The starting design is a 69-residue helical minibinder set against a SiaC family regulatory phosphoprotein domain-containing protein from the Bacteroidota/Chlorobiota group.

Target sequence: MEVIKIIGTDDTPSVTLDAQNEIFEISGRSLPEDVAAFYEPILDWLDRYAEEPNEKTVFNFKLVYFNTASSKLILDILLKLEEMHEDDKEILIRWHFPEDDEDMEEAGEEYADIVEVPFEQVSYSLD

Starting design: SLEEFLEEAKEKLKDIEDEEEKYDIALELFAEADAEMREEGASEEELARLRKIQLGFMRVAMRRIRAQQ

The binder's third helix makes most of the contacts. Its Leu55, Met58 and Met62 rest on a largely nonpolar surface that includes the target's Leu75, Leu79, Ala107, Tyr111 and Ile114, while its Lys52, Arg59 and Arg66 pair with acidic side chains. The second helix reaches the target's Tyr65, Thr68 and Lys72.

All structures and binding effects here are predicted, and none comes from an experiment. Each variant is built on and compared with the best design so far, called the template.

## Leu55→Ser

With Leu55→Ser, the modelled interface deteriorates sharply. The leucine sits against the target's Ala107, Glu110 and Tyr111, whereas the serine variant cannot be placed with confidence. A small polar side chain probably leaves an important nonpolar space unfilled.

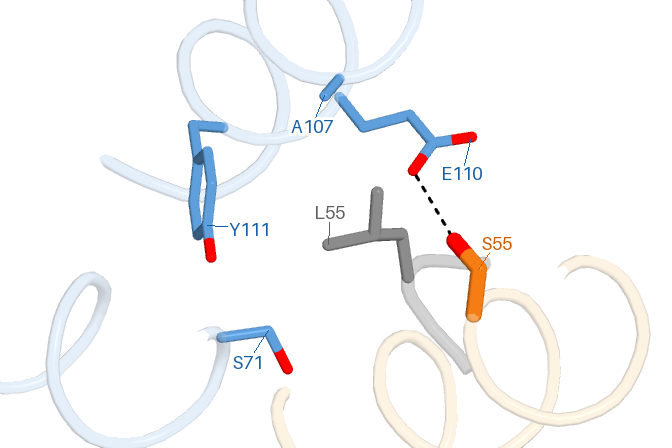
Leu55→Ser, with the old side chain in gray, the new one in orange and the target's Ser71, Ala107, Glu110 and Tyr111 in blue. Dashes in these pictures mark polar contacts in a single prediction; the text counts only contacts that most of the models share.

## Lys52→His

Lys52→His leaves predicted binding about level. The lysine's salt bridges to the target's Asp103 and Glu106 disappear, and histidine only grazes Glu106 and Glu110. Either those charge pairs add little, or a new contact from the binder's Ala48 to Asp103 compensates. The template keeps lysine.

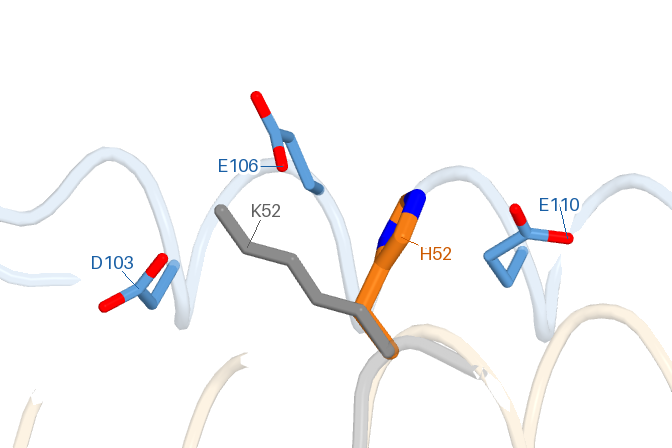
Lys52→His beside the target's Asp103, Glu106 and Glu110.

## Gln54→Arg

Gln54→Arg makes a much poorer predicted binder. Glutamine hydrogen-bonds to the target's Ser71 and the backbone of Thr68; with arginine, no reliable binding arrangement emerges. A positive charge may be hard to accommodate here, close to the target's Lys72.

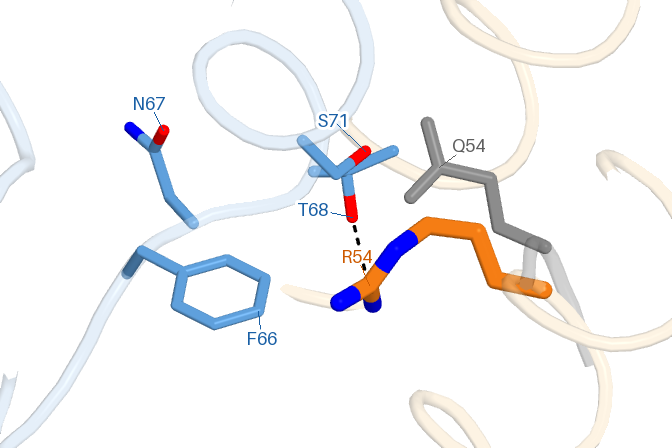
Gln54→Arg with the target's Phe66, Asn67, Thr68 and Ser71.

## Leu47→Tyr

The modelled interface deteriorates with Leu47→Tyr in the third helix. Both side chains merely brush the target's Tyr65, and the binder's Met58 gains a contact with the target's Ser71. These contacts do not explain the decline.

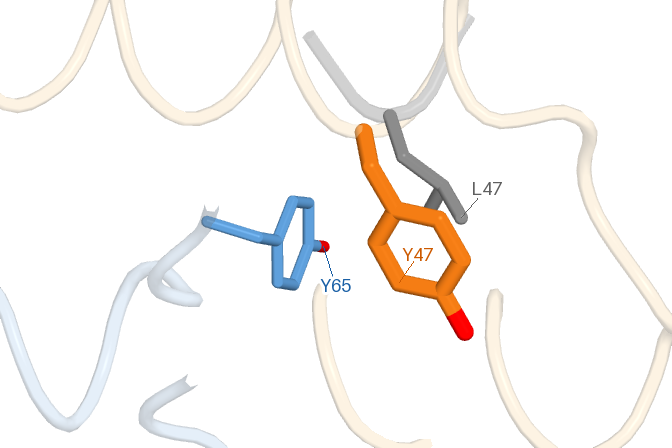
Leu47→Tyr near the target's Tyr65.

## Arg66→Ile

Arg66→Ile gives a poorer predicted binder. Near the end of the third helix, arginine forms salt bridges with the target's Glu82 and Glu116 and hydrogen-bonds to the backbone of Ile114. Isoleucine holds no lasting contact, presumably because it lacks the reach and charge this acidic patch calls for.

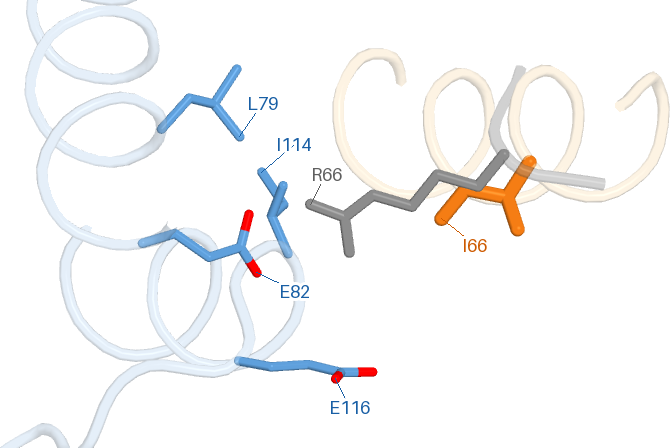
Arg66→Ile with the target's Leu79, Glu82, Ile114 and Glu116.

## Met58→Phe

When Met58→Phe is introduced, the modelled interface deteriorates. Methionine leans on the target's Leu75, and the ring extends this to Ser71, Lys72 and Ile114, while the binder's Gln54 loses its bond to the Thr68 backbone. Touching more is not necessarily fitting better: a flexible chain may suit this spot more than a rigid ring.

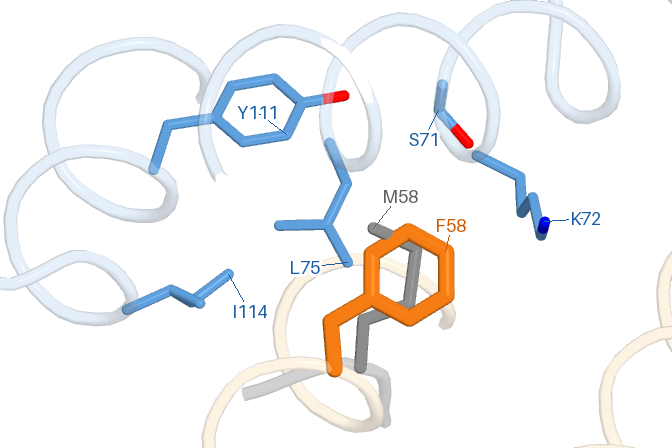
Met58→Phe among the target's Ser71, Lys72, Leu75, Tyr111 and Ile114.

## Asp34→His, Arg59→Ser and Met62→Lys

Together, Asp34→His, Arg59→Ser and Met62→Lys make a far poorer predicted binder. His34 adds contacts with the target's Tyr65 and Asn67, but Ser59 gives up the salt bridge to Glu110, and Lys62 hardly reaches the Leu75, Leu79 and Ile114 patch that methionine covers. The binder's Arg66 also loses the target's Glu116, and its Arg38 comes near the target's like-charged Arg29. Any of these losses could contribute, and no single change can be blamed.

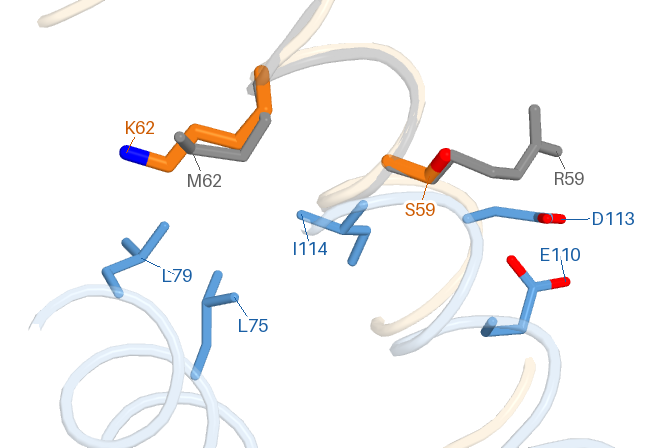
Arg59→Ser and Met62→Lys facing the target's Leu75, Leu79, Glu110, Asp113 and Ile114.

## Asp34→Ser

Asp34→Ser makes little difference to the modelled interface and is not kept. Serine rests on the target's Thr68 as aspartate does, although the binder's Leu50 slips off that residue. The negative charge appears dispensable.

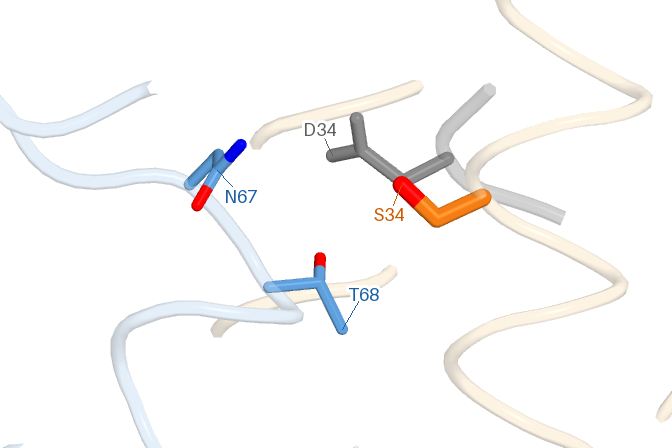
Asp34→Ser next to the target's Asn67 and Thr68.

## Leu27→Val

With Leu27→Val in the second helix, the modelled interface improves. Valine keeps the contact with the target's Lys72, and the binder's Met58 now reaches Ser71 and Lys72, though its Gln54 lets go of the Thr68 backbone. The shorter side chain may allow a snugger fit. This variant becomes the template.

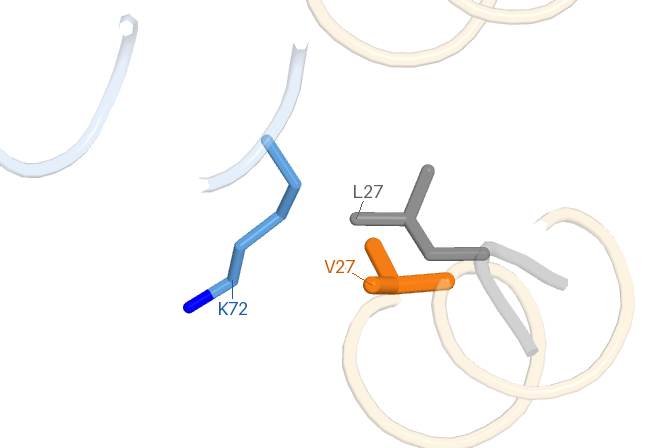
Leu27→Val against the target's Lys72.

## Leu50→Ile

Predicted binding holds steady with Leu50→Ile. Isoleucine makes weaker contact with the target's Thr68, while the binder's Gln54 regains its backbone bond there and its Arg59 pairs with the target's Asp113. The shifts may cancel out, and leucine stays.

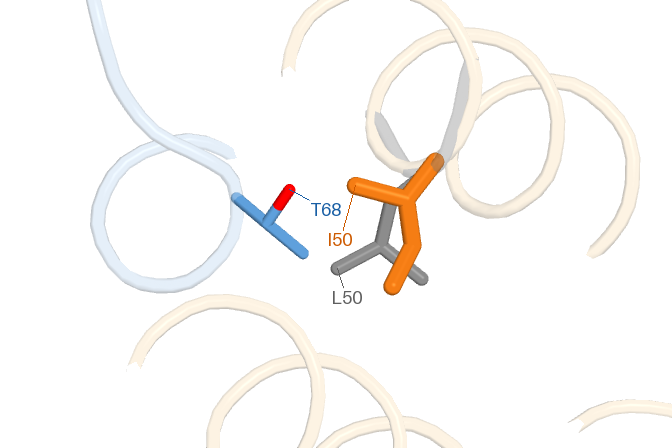
Leu50→Ile beside the target's Thr68.

## Tyr23→Trp, Phe30→Ser and Asp34→Asn

Combining Tyr23→Trp, Phe30→Ser and Asp34→Asn in the second helix, the modelled interface deteriorates badly. Trp23 presses on the target's Lys72 and Leu75, which tyrosine only skims. Ser30 adds a backbone hydrogen bond to Thr68, and Asn34 still touches it, while the binder's Met58 loses Lys72. Removing Phe30 might hollow out the binder's own core, but the three effects cannot be separated.

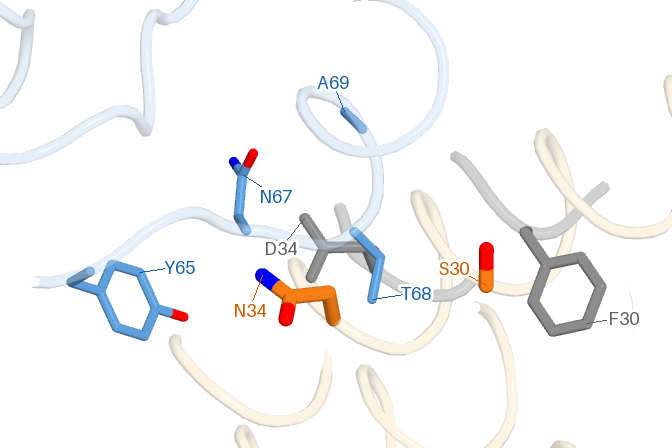
Asp34→Asn and Phe30→Ser with the target's Tyr65, Asn67, Thr68 and Ala69.

## Leu47→Tyr with Val27 in place

On the Val27 template, Leu47→Tyr is a much poorer predicted binder. A glancing contact with the target's Thr68 gives way to one with Tyr65, and the binder's Arg38 loses its hydrogen bond to Tyr65. The bulky ring may disturb this edge, though that bond survived the earlier tyrosine variant and cannot explain both results.

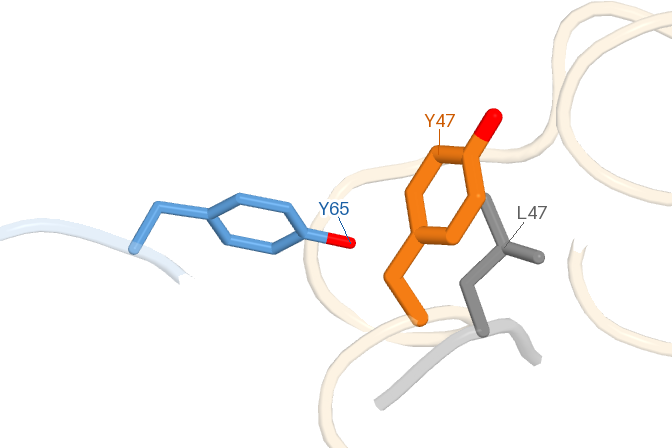
Leu47→Tyr alongside the target's Tyr65.

## Gln54→Phe

Gln54→Phe yields a better predicted binder. The hydrogen bond to the target's Ser71 goes, and the ring lies across Thr68, Ser71 and Lys72. The binder's Tyr23 and Met62 also settle against the target's Lys72 and Leu75, respectively. Arginine's trouble here was probably not bulk alone, since a large uncharged ring can cover the carbon-rich parts of these polar residues. Phe54 joins the template.

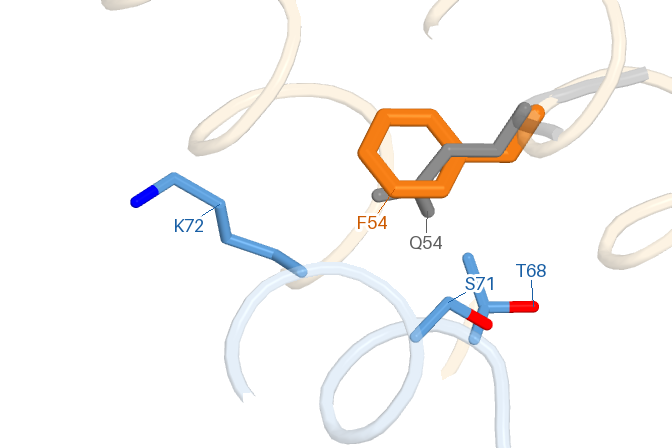
Gln54→Phe over the target's Thr68, Ser71 and Lys72.

## Arg51→Tyr

The modelled interface deteriorates markedly after Arg51→Tyr. Arginine hydrogen-bonds to the backbone of the target's Phe66, and its own backbone bonds to Thr68. Tyrosine touches Phe66 and Ala107 but makes neither bond, suggesting that nonpolar contact cannot replace the polar grip on this loop region.

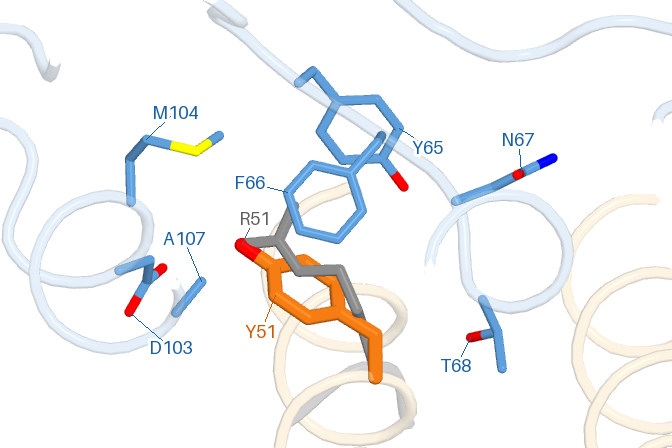
Arg51→Tyr near the target's Phe66, Asn67, Thr68 and Ala107.

## Val27→Glu, Arg38→Met and Arg66→Asn

The variant with Val27→Glu, Arg38→Met and Arg66→Asn is a far poorer predicted binder. Glu27 touches the target's Lys72 without forming a salt bridge, Met38 trades a hydrogen bond to Tyr65 for contact with Leu31, and Asn66 loses hold of Glu82 and Ile114. Elsewhere, the binder's Phe54 comes off the target's Lys72. Losing Arg66 was costly alone and probably contributes, but its share is unknown.

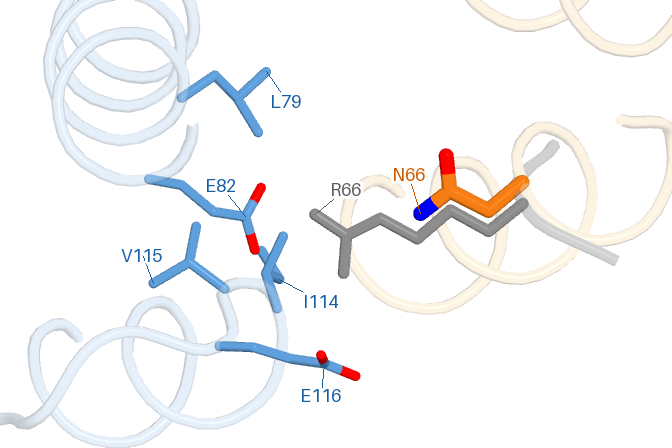
Arg66→Asn with the target's Leu79, Glu82, Ile114 and Glu116.

## Ala31→Val

Ala31→Val leaves the modelled interface essentially as good as before. Valine firms up alanine's faint contact with the target's Ala69, but the binder's Phe54 loses Ser71, perhaps offsetting the gain. The template retains alanine.

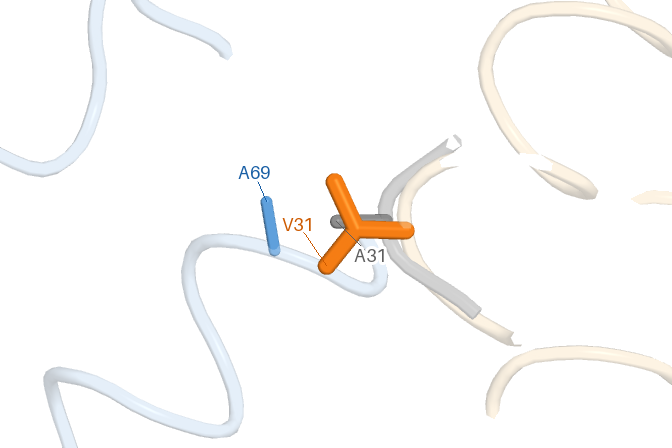
Ala31→Val facing the target's Ala69.

## Leu50→Asn

A much poorer predicted binder results from Leu50→Asn. Asparagine replaces leucine's nonpolar contact with the target's Thr68 by a hydrogen bond. Since isoleucine was tolerated, the position seems to need hydrophobic bulk, possibly to support the binder's own helices as well.

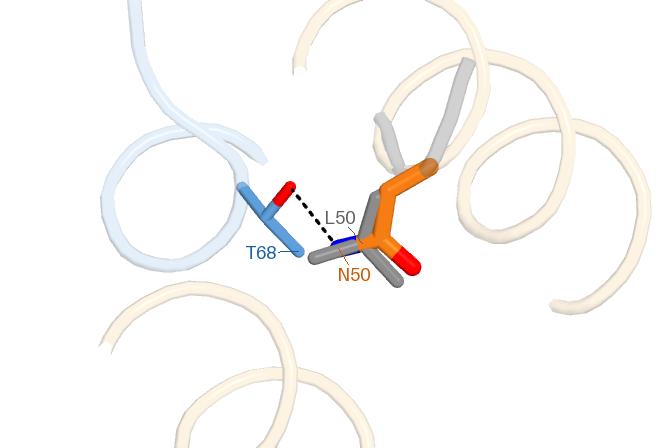
Leu50→Asn next to the target's Thr68.

## Asp34→Ala

With Asp34→Ala, predicted binding is about unchanged, so aspartate stays. Alanine still meets the target's Thr68, and the binder's Ala31 settles onto the target's Ala69. As with serine, a small side chain appears sufficient.

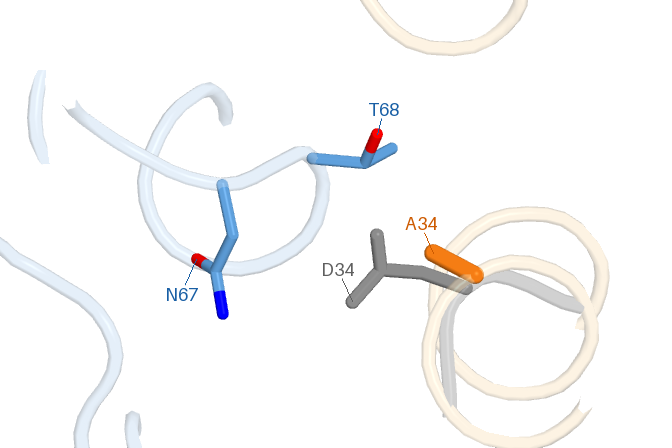
Asp34→Ala beside the target's Asn67 and Thr68.

## Tyr23→Phe, Ala26→Gly and Ala48→Ile

With Tyr23→Phe, Ala26→Gly and Ala48→Ile together, the modelled interface improves. Phe23 preserves the contact with the target's Lys72, and position 26 has no stable contact either way. In the third helix, Ile48 rests on the target's Tyr65 and Asp103, where alanine just grazes Asp103, and the binder's Lys52 also draws against Asp103. That added coverage is a plausible cause, but no variant isolates it. All three changes are kept.

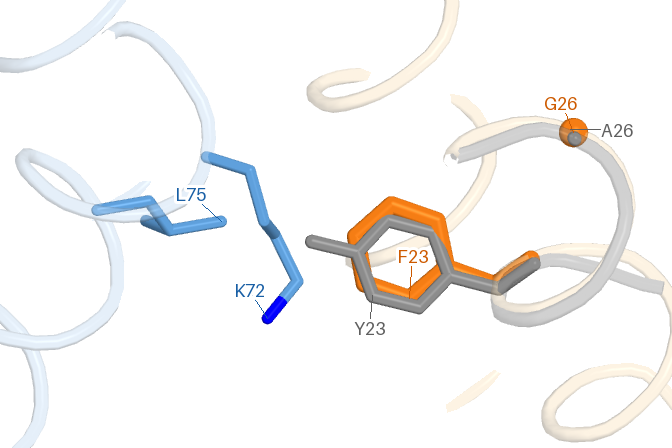
Tyr23→Phe and Ala26→Gly with the target's Lys72 and Leu75.

## What the target wants

The best design overall carries Tyr23→Phe, Ala26→Gly, Leu27→Val, Ala48→Ile and Gln54→Phe. It is a far better predicted binder than the start, with a confidently modelled interface.

Final design: SLEEFLEEAKEKLKDIEDEEEKFDIGVELFAEADAEMREEGASEEELIRLRKIFLGFMRVAMRRIRAQQ

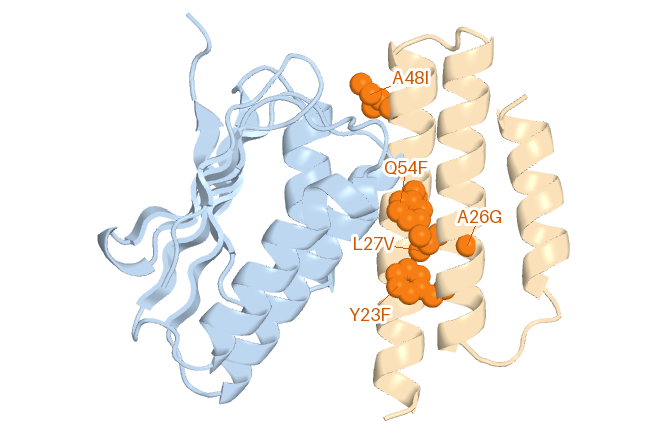
The whole final complex, with the target in pale blue, the binder in pale orange and side chains that differ from the start as orange spheres.

The predictions favor a nonpolar face on the binder's third helix: an aromatic Phe54 over the target's Thr68, Ser71 and Lys72, Leu55 against Ala107 and Tyr111, and a flexible Met58 on Leu75. A compact Val27 is preferred beside the target's Lys72, and position 50 takes leucine or isoleucine. The binder's Met62, Ile48 and Phe23 extend the nonpolar contact, though they were changed only in combinations.

Around that face, the models favor Arg51 bonding to the target's Phe66 backbone and Arg66 reaching Glu82 and Glu116. The binder's Lys52, Arg59 and Arg63 also pair with acidic target residues, although histidine does about as well at 52. Positions 31 and 34 tolerate the small substitutions tried.

The changes to avoid, by these predictions, are small polar side chains at binder positions 50 and 55, arginine at 54, aromatic rings at 47, 51 and 58, and the loss of arginine at 66.